The target is the transcriptional regulator MntR.

Target sequence: MSNRDQSLPHTVSGTSNSGDALPPIGEHVRQYETVRNAHETELIEDYVELIGDLIQHRGEARAADIASRMGVSQATVSKMIRRLNELGLVTSKPYRSLFLTEEGQKMAEVSRARHDIVLHFLRALGVNDHTARIDAEGMEHHVSNETLSIMQRFIDQQTQR

Starting binder sequence: MTLRERQLAAFRKIMEENFSPEERAILEKRFRENPEAYEVLVILSGGTPKIVARLFKTIAKNQ

A model of the two together, with the target as the first chain:
């Protein structure tokens, strides 16, 4: 089970290089670990942003609301909440309400600002609002602060065209 | 291969695989007119190539 046969889809080796042999097992494990870690980081940011949004708009964030909006089980949410607590991004209070720590609040604000810049960049390129919101979510985690600055400059220039 | 070289290779692959020479000319003209947008799209080609390809279709169509 733990060899070269992880439980990814049938196209588990989705990359094909020059292609004669599989990489060494340790190298192959690191490749999949990198993908999983990037995915977890994206989920952490998404959860923290959603928690911040729920607190702002509804006065509280509860695991059931998070599960509903994320489209996952409450068990999945509970696991992520423990991870967020370990990272110092959230705390819980009696009666299952969640609160962002100072670091969690900062992450939520940065994540929202990034999302907004990417969204406005896509709309300035002529993408309709619905599609731009979807594509922004798919892109925002791949965007560095330097790239965000370039996007913002382009957005600002559109009033001259 | 450097990060920049990988980004450029991904960008060229998107252009070659998805667009006619006529469409590529339209896109290249728009990129010359908007060099900062071009730079962003080259960077993003390395990480989100399918989304970038959709953006290019929108850009080419809006001519």
């Amino acid at each position: 089970m733990s060899n070269r046969d992880q439980s990814l889809p049938h196209t588990v080796s989705g990359t094909s290089n020059s292609g004669d042999a599989l990489p060494p097992i340790g190298e192959h494990v690191r490749q999949y670990e990198t993908v999983r870690n990037a995915h977890e980081t994206e989920l952490i940011e998404d959860y923290v942003e959603l928690i911040g949004d729920l607190i702002q708009h509804r006065g509280e964030a509860r695991a059931a609301d998070i599960a509903s909006r994320m489209g996952v089980s409450q068990a999945t949410v509970s696991k992520m909440i423990r991870r967020l607590n370990e990272l110092g991004l959230v705390t819980s209070k009696p009666y299952r309400s969640l609160f962002l720590t100072e670091e969690g609040q900062k992450m939520a604000e940065v994540s929202r600002a990034r999302h907004d810049i990417v969204l406005h960049f896509l709309r300035a390129l002529g993408v309709n609002d619905h599609t731009a919101r979807i594509d922004a979510e798919g892109m925002e985690h791949h965007v560095s602060n330097e790239t965000l600055s370039i996007m913002q400059r382009f957005i600002d220039q559109q009033t001259q065209r | 291969m450097t990060l920049r070289e990988r980004q450029l290779a991904a960008f060229r692959k998107i252009m070659e695989e998805n667009f006619s020479p006529e469409e590529r000319a339209i896109l290249e003209k728009r990129f010359r007119e908007n060099p900062e947008a071009y730079e962003v799209l080259v960077i993003l080609s390395g990480g989100t190539p399918k989304i970038v390809a959709r953006l290019f279709k929108t850009i080419a169509k809006n001519q």

All structures and binding effects described here are predicted by computation, and none has been measured.

## Mutant 1: N34F/V40S/R54K

Predicted affinity is lower for N34F/V40S/R54K than for the starting design. At the start, binder V40 on helix 3 nestles among target F121, T147, I150 and M151, loop residue N34 meets target F154 and R161, and R54 on helix 4 forms a salt bridge with target D135. The mutant cannot be placed reliably. A small polar serine in a largely hydrophobic pocket is a plausible cause, though the three effects cannot be separated.

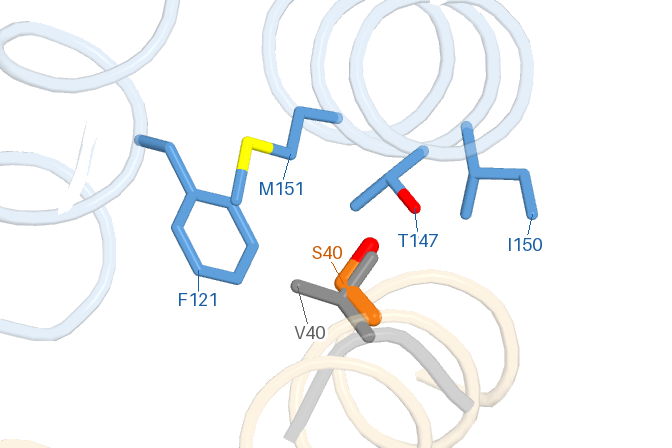
V40S with target F121, T147, I150 and M151, showing the old side chain in gray, the new one in orange and target residues in blue. Each close-up shows one of several predicted models, with close polar atoms joined by dashes; the text follows the consensus of the predictions, so the two can differ.

## Mutant 2: E39V

E39V leaves predicted affinity about the same. The binder's glutamate on helix 3 rests against target I150, which the shorter valine only grazes. A more hydrophobic side chain seems to offer little when it hardly reaches the target, and the starting design remains the running best.

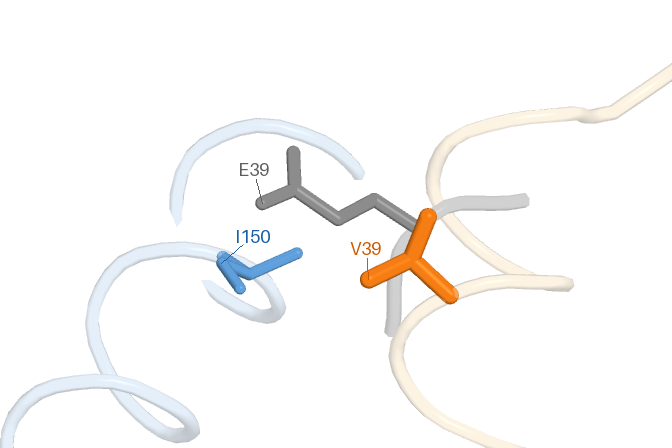
E39V beside target I150.

## Mutant 3: A37M/I43N/I51Q

A37M/I43N/I51Q is predicted to boost binding and becomes the running best. On binder helix 3, M37 keeps alanine's contact with target F154 and trades target F121 for L125. N43 forms a hydrogen bond to target T147, which isoleucine scarcely reached. On helix 4, Q51 retains target M139 but loses D135 and G138 in this model, while binder L55 gains target L125. The new hydrogen bond is an attractive explanation, but no substitution can take the credit alone.

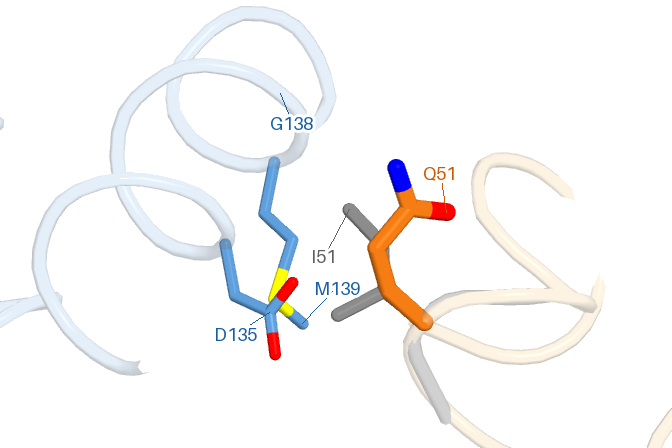
I51Q with target D135, G138 and M139, the old binder overlaid on the new pose.

## Mutant 4: V40H

With V40H, predicted affinity is much lower than for the running best. The binder's valine fits among target F121, T147, I150 and M151, whereas the histidine mutant has no dependable modelled position. Its ring is probably too large and too polar for this pocket.

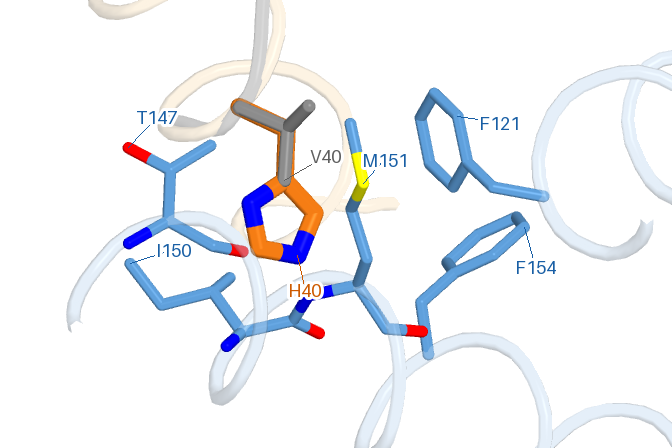
V40H overlaid on the earlier design's pose, with target F121, T147, I150, M151 and F154.

## Mutant 5: V40N

V40N is predicted to diminish binding sharply, and the model again cannot settle on a complex. Asparagine is fairly close to valine in size, so bulk alone is an unlikely explanation. Burying an amide against target F121, I150 and M151 would strip it of water while offering few hydrogen bonds in return. The binder keeps V40.

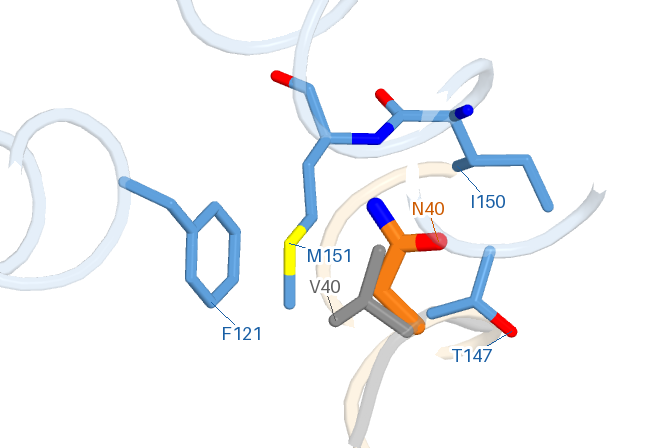
V40N overlaid on the earlier design's pose, with target F121, T147, I150 and M151.

## Mutant 6: M37L/E39K/V40F

For M37L/E39K/V40F, predicted affinity is far lower. All three lie on binder helix 3, where M37 touches target L125 and F154, E39 touches target I150, and V40 occupies its pocket. The mutant's placement is too uncertain to give new contacts. Phenylalanine may overfill the pocket despite being hydrophobic, although the other two substitutions could share the blame.

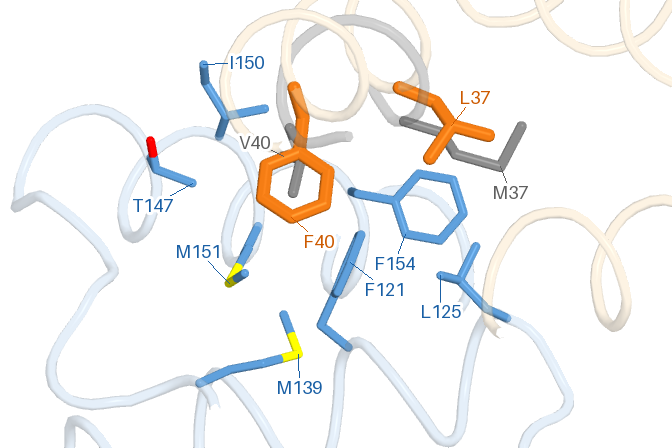
V40F and M37L with target F121, L125, M139, T147, I150, M151 and F154.

## Mutant 7: R30Y

R30Y gives higher predicted affinity and joins the running best. The arginine on binder helix 2 has no lasting contact with the target, while tyrosine just reaches target L125. Elsewhere, binder M37 gains target F121, binder E36 loses a hydrogen bond to target Q157, and binder L44 loses target M139. An aromatic ring may suit the edge of this hydrophobic patch better than a charge does, but so light a contact explains the gain only in part.

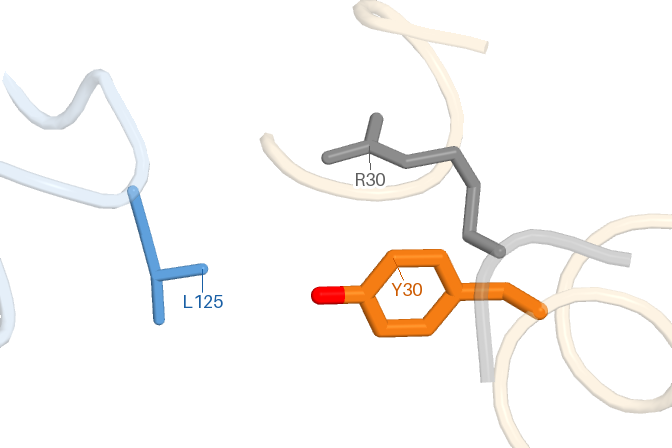
R30Y beside target L125.

## Mutant 8: T48F

T48F is predicted to diminish binding greatly and is set aside. Threonine and phenylalanine at this binder loop position both lie against target M139 and H142, and binder L44 even regains target M139. These contacts do not explain the loss.

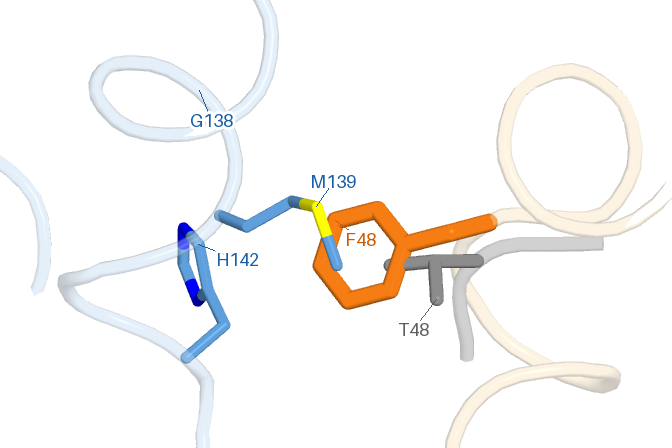
T48F with target G138, M139 and H142.

## Mutant 9: R54Y/T58L

Predicted affinity is lower with R54Y/T58L. On binder helix 4, Y54 gives up the salt bridge to target D135 and leans on target V127. L58 keeps target V127 but loses threonine's contact with G126, and binder N62 loses its hydrogen bond to the backbone of target L125. The added hydrophobic surface may not repay the lost polar interactions. Neither substitution is tested alone, and neither is kept.

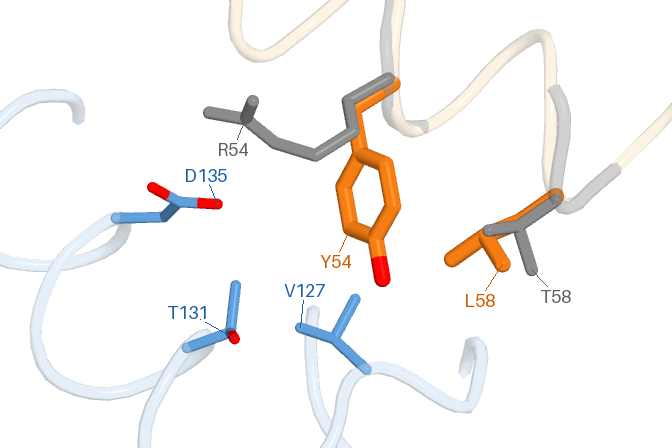
T58L and R54Y with target V127, T131 and D135, the old binder overlaid on the new pose.

## Mutant 10: L44V/G47K/T58R

L44V/G47K/T58R has much lower predicted affinity than the running best. On binder helix 3, position 44 switches from target V143 to M139, and K47 lies against target H142, which glycine only brushed. On helix 4, R58 hydrogen bonds to the backbone of target G126 but loses V127. The lost contacts with two target valines, two added positive charges, or the removal of a glycine at the end of a helix could each outweigh the new interactions.

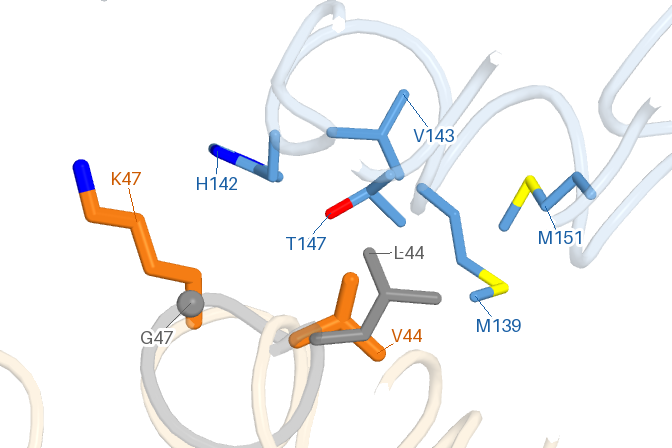
L44V and G47K with target M139, H142, V143, T147 and M151.

## Mutant 11: T48F/Q51I

Together, T48F/Q51I are predicted to diminish binding, so the running best stands. Binder position 48 still meets target M139 and H142, and position 51 meets target D135 and M139 as either glutamine or isoleucine. Binder L44 gains target M139, while binder T58 loses target V127. The loss is smaller than with T48F alone, suggesting that isoleucine softens it, though the contacts do not show how.

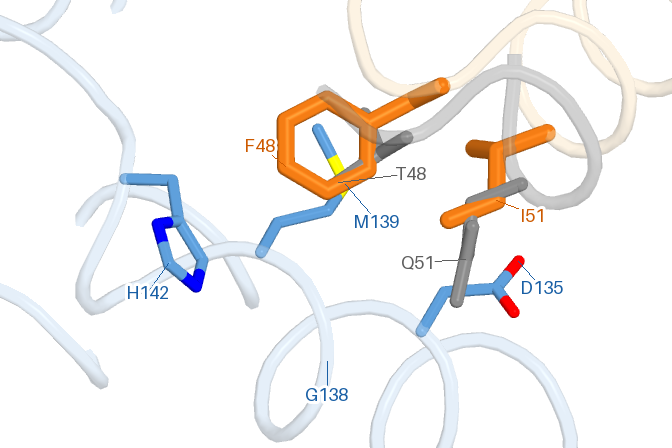
T48F and Q51I with target D135, G138, M139 and H142.

## Mutant 12: M37A/T48F

M37A/T48F is predicted to boost binding, and both substitutions enter the running best. Back at alanine, binder position 37 keeps target F154 and releases F121 and L125, while F48 has threonine's partners, target M139 and H142. Binder N34 and E36 both gain target F154, and E36 exchanges its salt bridge with target R153 for a hydrogen bond to Q157. Binder Q51 loses target D135, and binder N62 loses its hydrogen bond to the backbone of target L125.

This mutant differs from mutant 8 only at position 37, so alanine is strongly preferred to methionine when F48 is present. Perhaps helix 3 cannot seat well with a bulky side chain near each end.

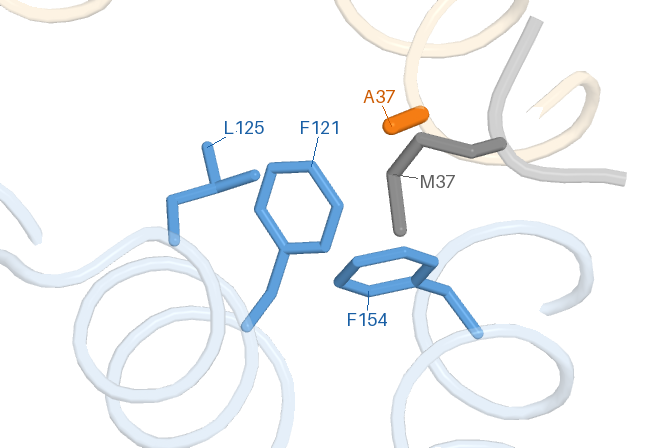
M37A with target F121, L125 and F154.

## Mutant 13: R6E/V40I/R54Y

Predicted affinity is essentially unchanged by R6E/V40I/R54Y, and none is adopted. Position 6 on binder helix 1 has no regular target partner in either form. I40 keeps target F121, I150 and M151 but loses T147, and Y54 trades the salt bridge with target D135 for contacts with V127 and T131. Binder L41 gains target F121, and binder L44 replaces Q51 against target M139. The pocket appears to tolerate isoleucine, which is aliphatic and beta-branched like valine.

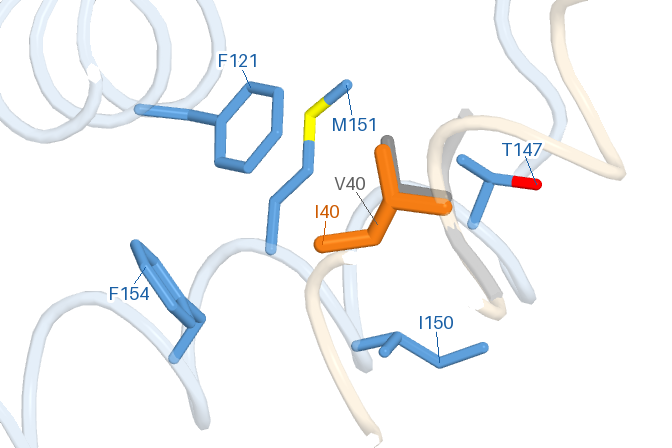
V40I with target F121, T147, I150, M151 and F154.

## Mutant 14: R54Q

R54Q makes little difference to predicted affinity. The binder's glutamine loses the salt bridge to target D135 without finding another partner, and binder Q51 loses target M139. The salt bridge therefore seems to contribute little, as is common when water competes for both charges. The running best retains R54.

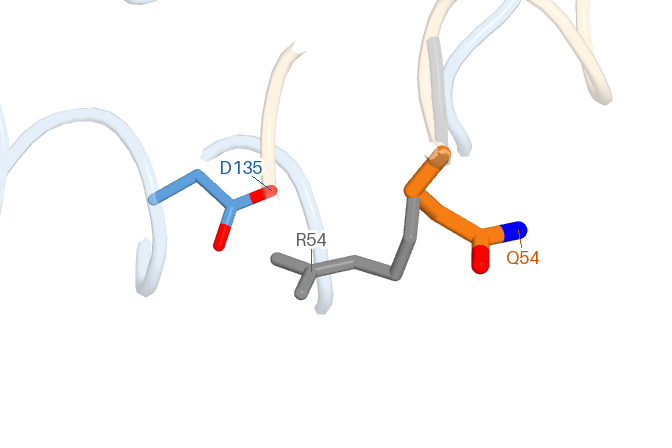
R54Q beside target D135.

## Mutant 15: L55F

With L55F, predicted affinity stays about level. Leucine on binder helix 4 touches target L122 and L125, and phenylalanine extends that reach to V127, D135 and M139. Binder L44 gains target M139 as binder Q51 loses it. There seems to be room for a ring here, but its wider footprint brings no predicted benefit, so L55 stays.

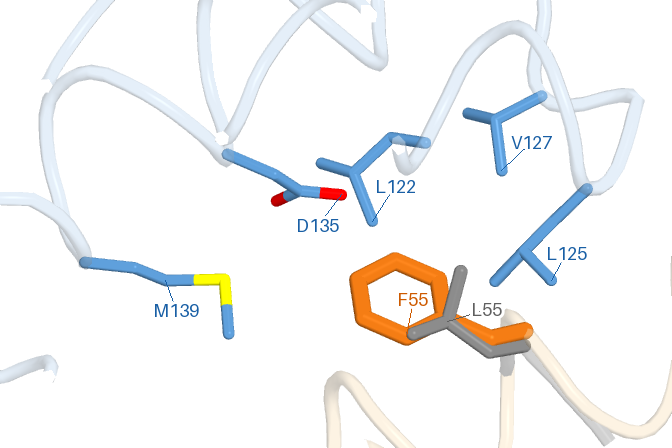
L55F with target L122, L125, V127, D135 and M139.

## Mutant 16: I59D

I59D is predicted to diminish binding severely. Isoleucine on binder helix 4 sits against target L125, which aspartate hardly reaches. Binder L55 also shifts from target L125 to V127, and binder T58 loses target G126. A short, charged side chain probably leaves the target's leucine poorly covered and disturbs the seating of the helix.

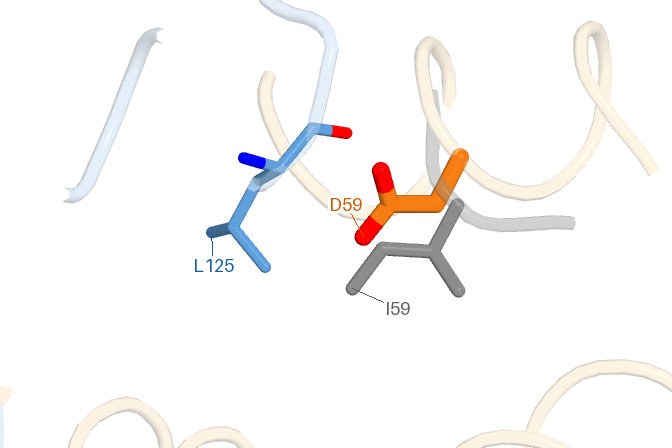
I59D beside target L125.

## Mutant 17: Q51I/A60L/N62Q

Q51I/A60L/N62Q roughly matches the running best in predicted affinity and is not carried forward. On binder helix 4, I51 keeps target M139 and adds D135, position 60 has no consistent target contact in either form, and position 62 only skims target L125 and G126 with either amide. Binder L44 regains target M139. These positions appear tolerant, although opposing effects could cancel.

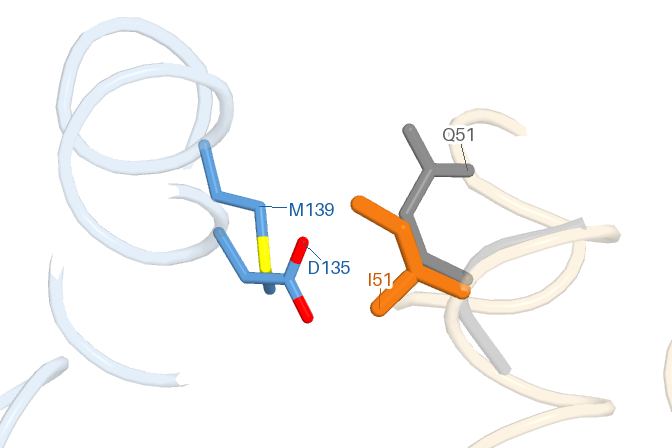
Q51I with target D135 and M139.

## Mutant 18: T58I

T58I has no appreciable effect on predicted affinity. Isoleucine on binder helix 4 preserves threonine's contact with target G126 and adds V127. Neither the hydroxyl nor the extra hydrophobic contact seems to matter much beside this target loop, and T58 is retained.

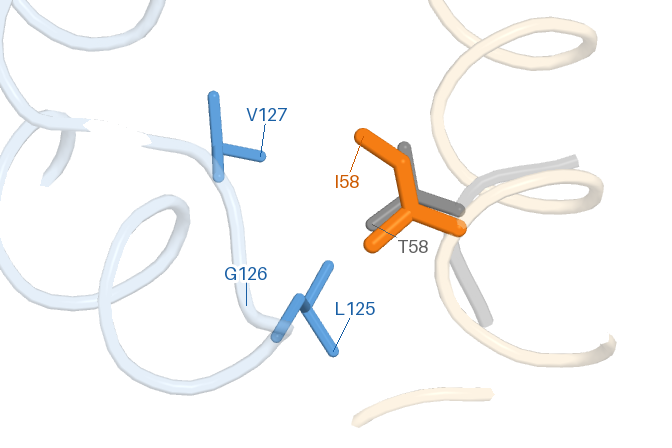
T58I with target L125, G126 and V127.

## The best design

Mutant 12 is the best design overall, with much higher predicted affinity than the start and a confidently modelled interface. It differs from the start by R30Y/I43N/T48F/I51Q, position 37 having returned to alanine.

Final binder sequence: MTLRERQLAAFRKIMEENFSPEERAILEKYFRENPEAYEVLVNLSGGFPKQVARLFKTIAKNQ

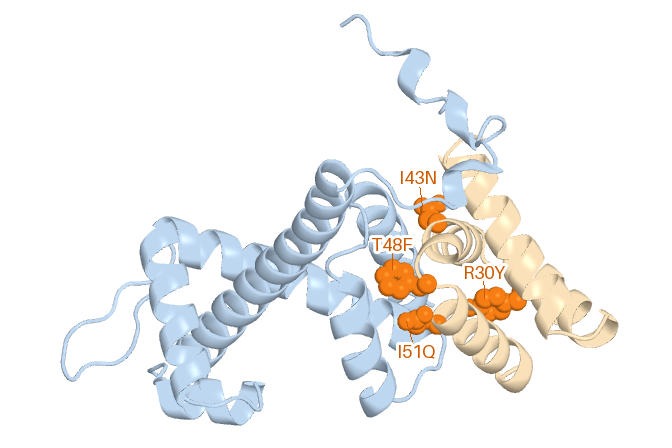
The whole final complex, with the target in pale blue, the binder in pale orange and side chains that differ from the start as orange spheres.

## What MntR wants from a binder

The predictions favor a compact aliphatic side chain at binder position 40, in the pocket formed by target F121, T147, I150 and M151. Valine fits and isoleucine appears acceptable. Histidine and asparagine each bring a large predicted loss, and mutants containing serine or phenylalanine also fare poorly.

They also favor hydrophobic cover for target L122 and L125, supplied by leucine or phenylalanine at binder position 55 and isoleucine at 59, with tyrosine at 30 on the edge. Aspartate at 59 is strongly disfavored.

Binder positions 37 and 48 are best chosen together. F48, against target M139 and H142, is favored in combination with A37 and disfavored with M37. The best design also has binder N43 hydrogen bonding to target T147, binder E36 to target Q157, and binder Q51 touching target M139, although their separate contributions are unresolved. The combinations L44V/G47K/T58R and R54Y/T58L are best avoided.

Binder positions 39, 54 and 58 each accept a single substitution with little predicted effect, even when it removes the salt bridge to target D135. Overall, the predictions favor well-fitted hydrophobic side chains at the pocket and around target L125 over simply touching more of the target.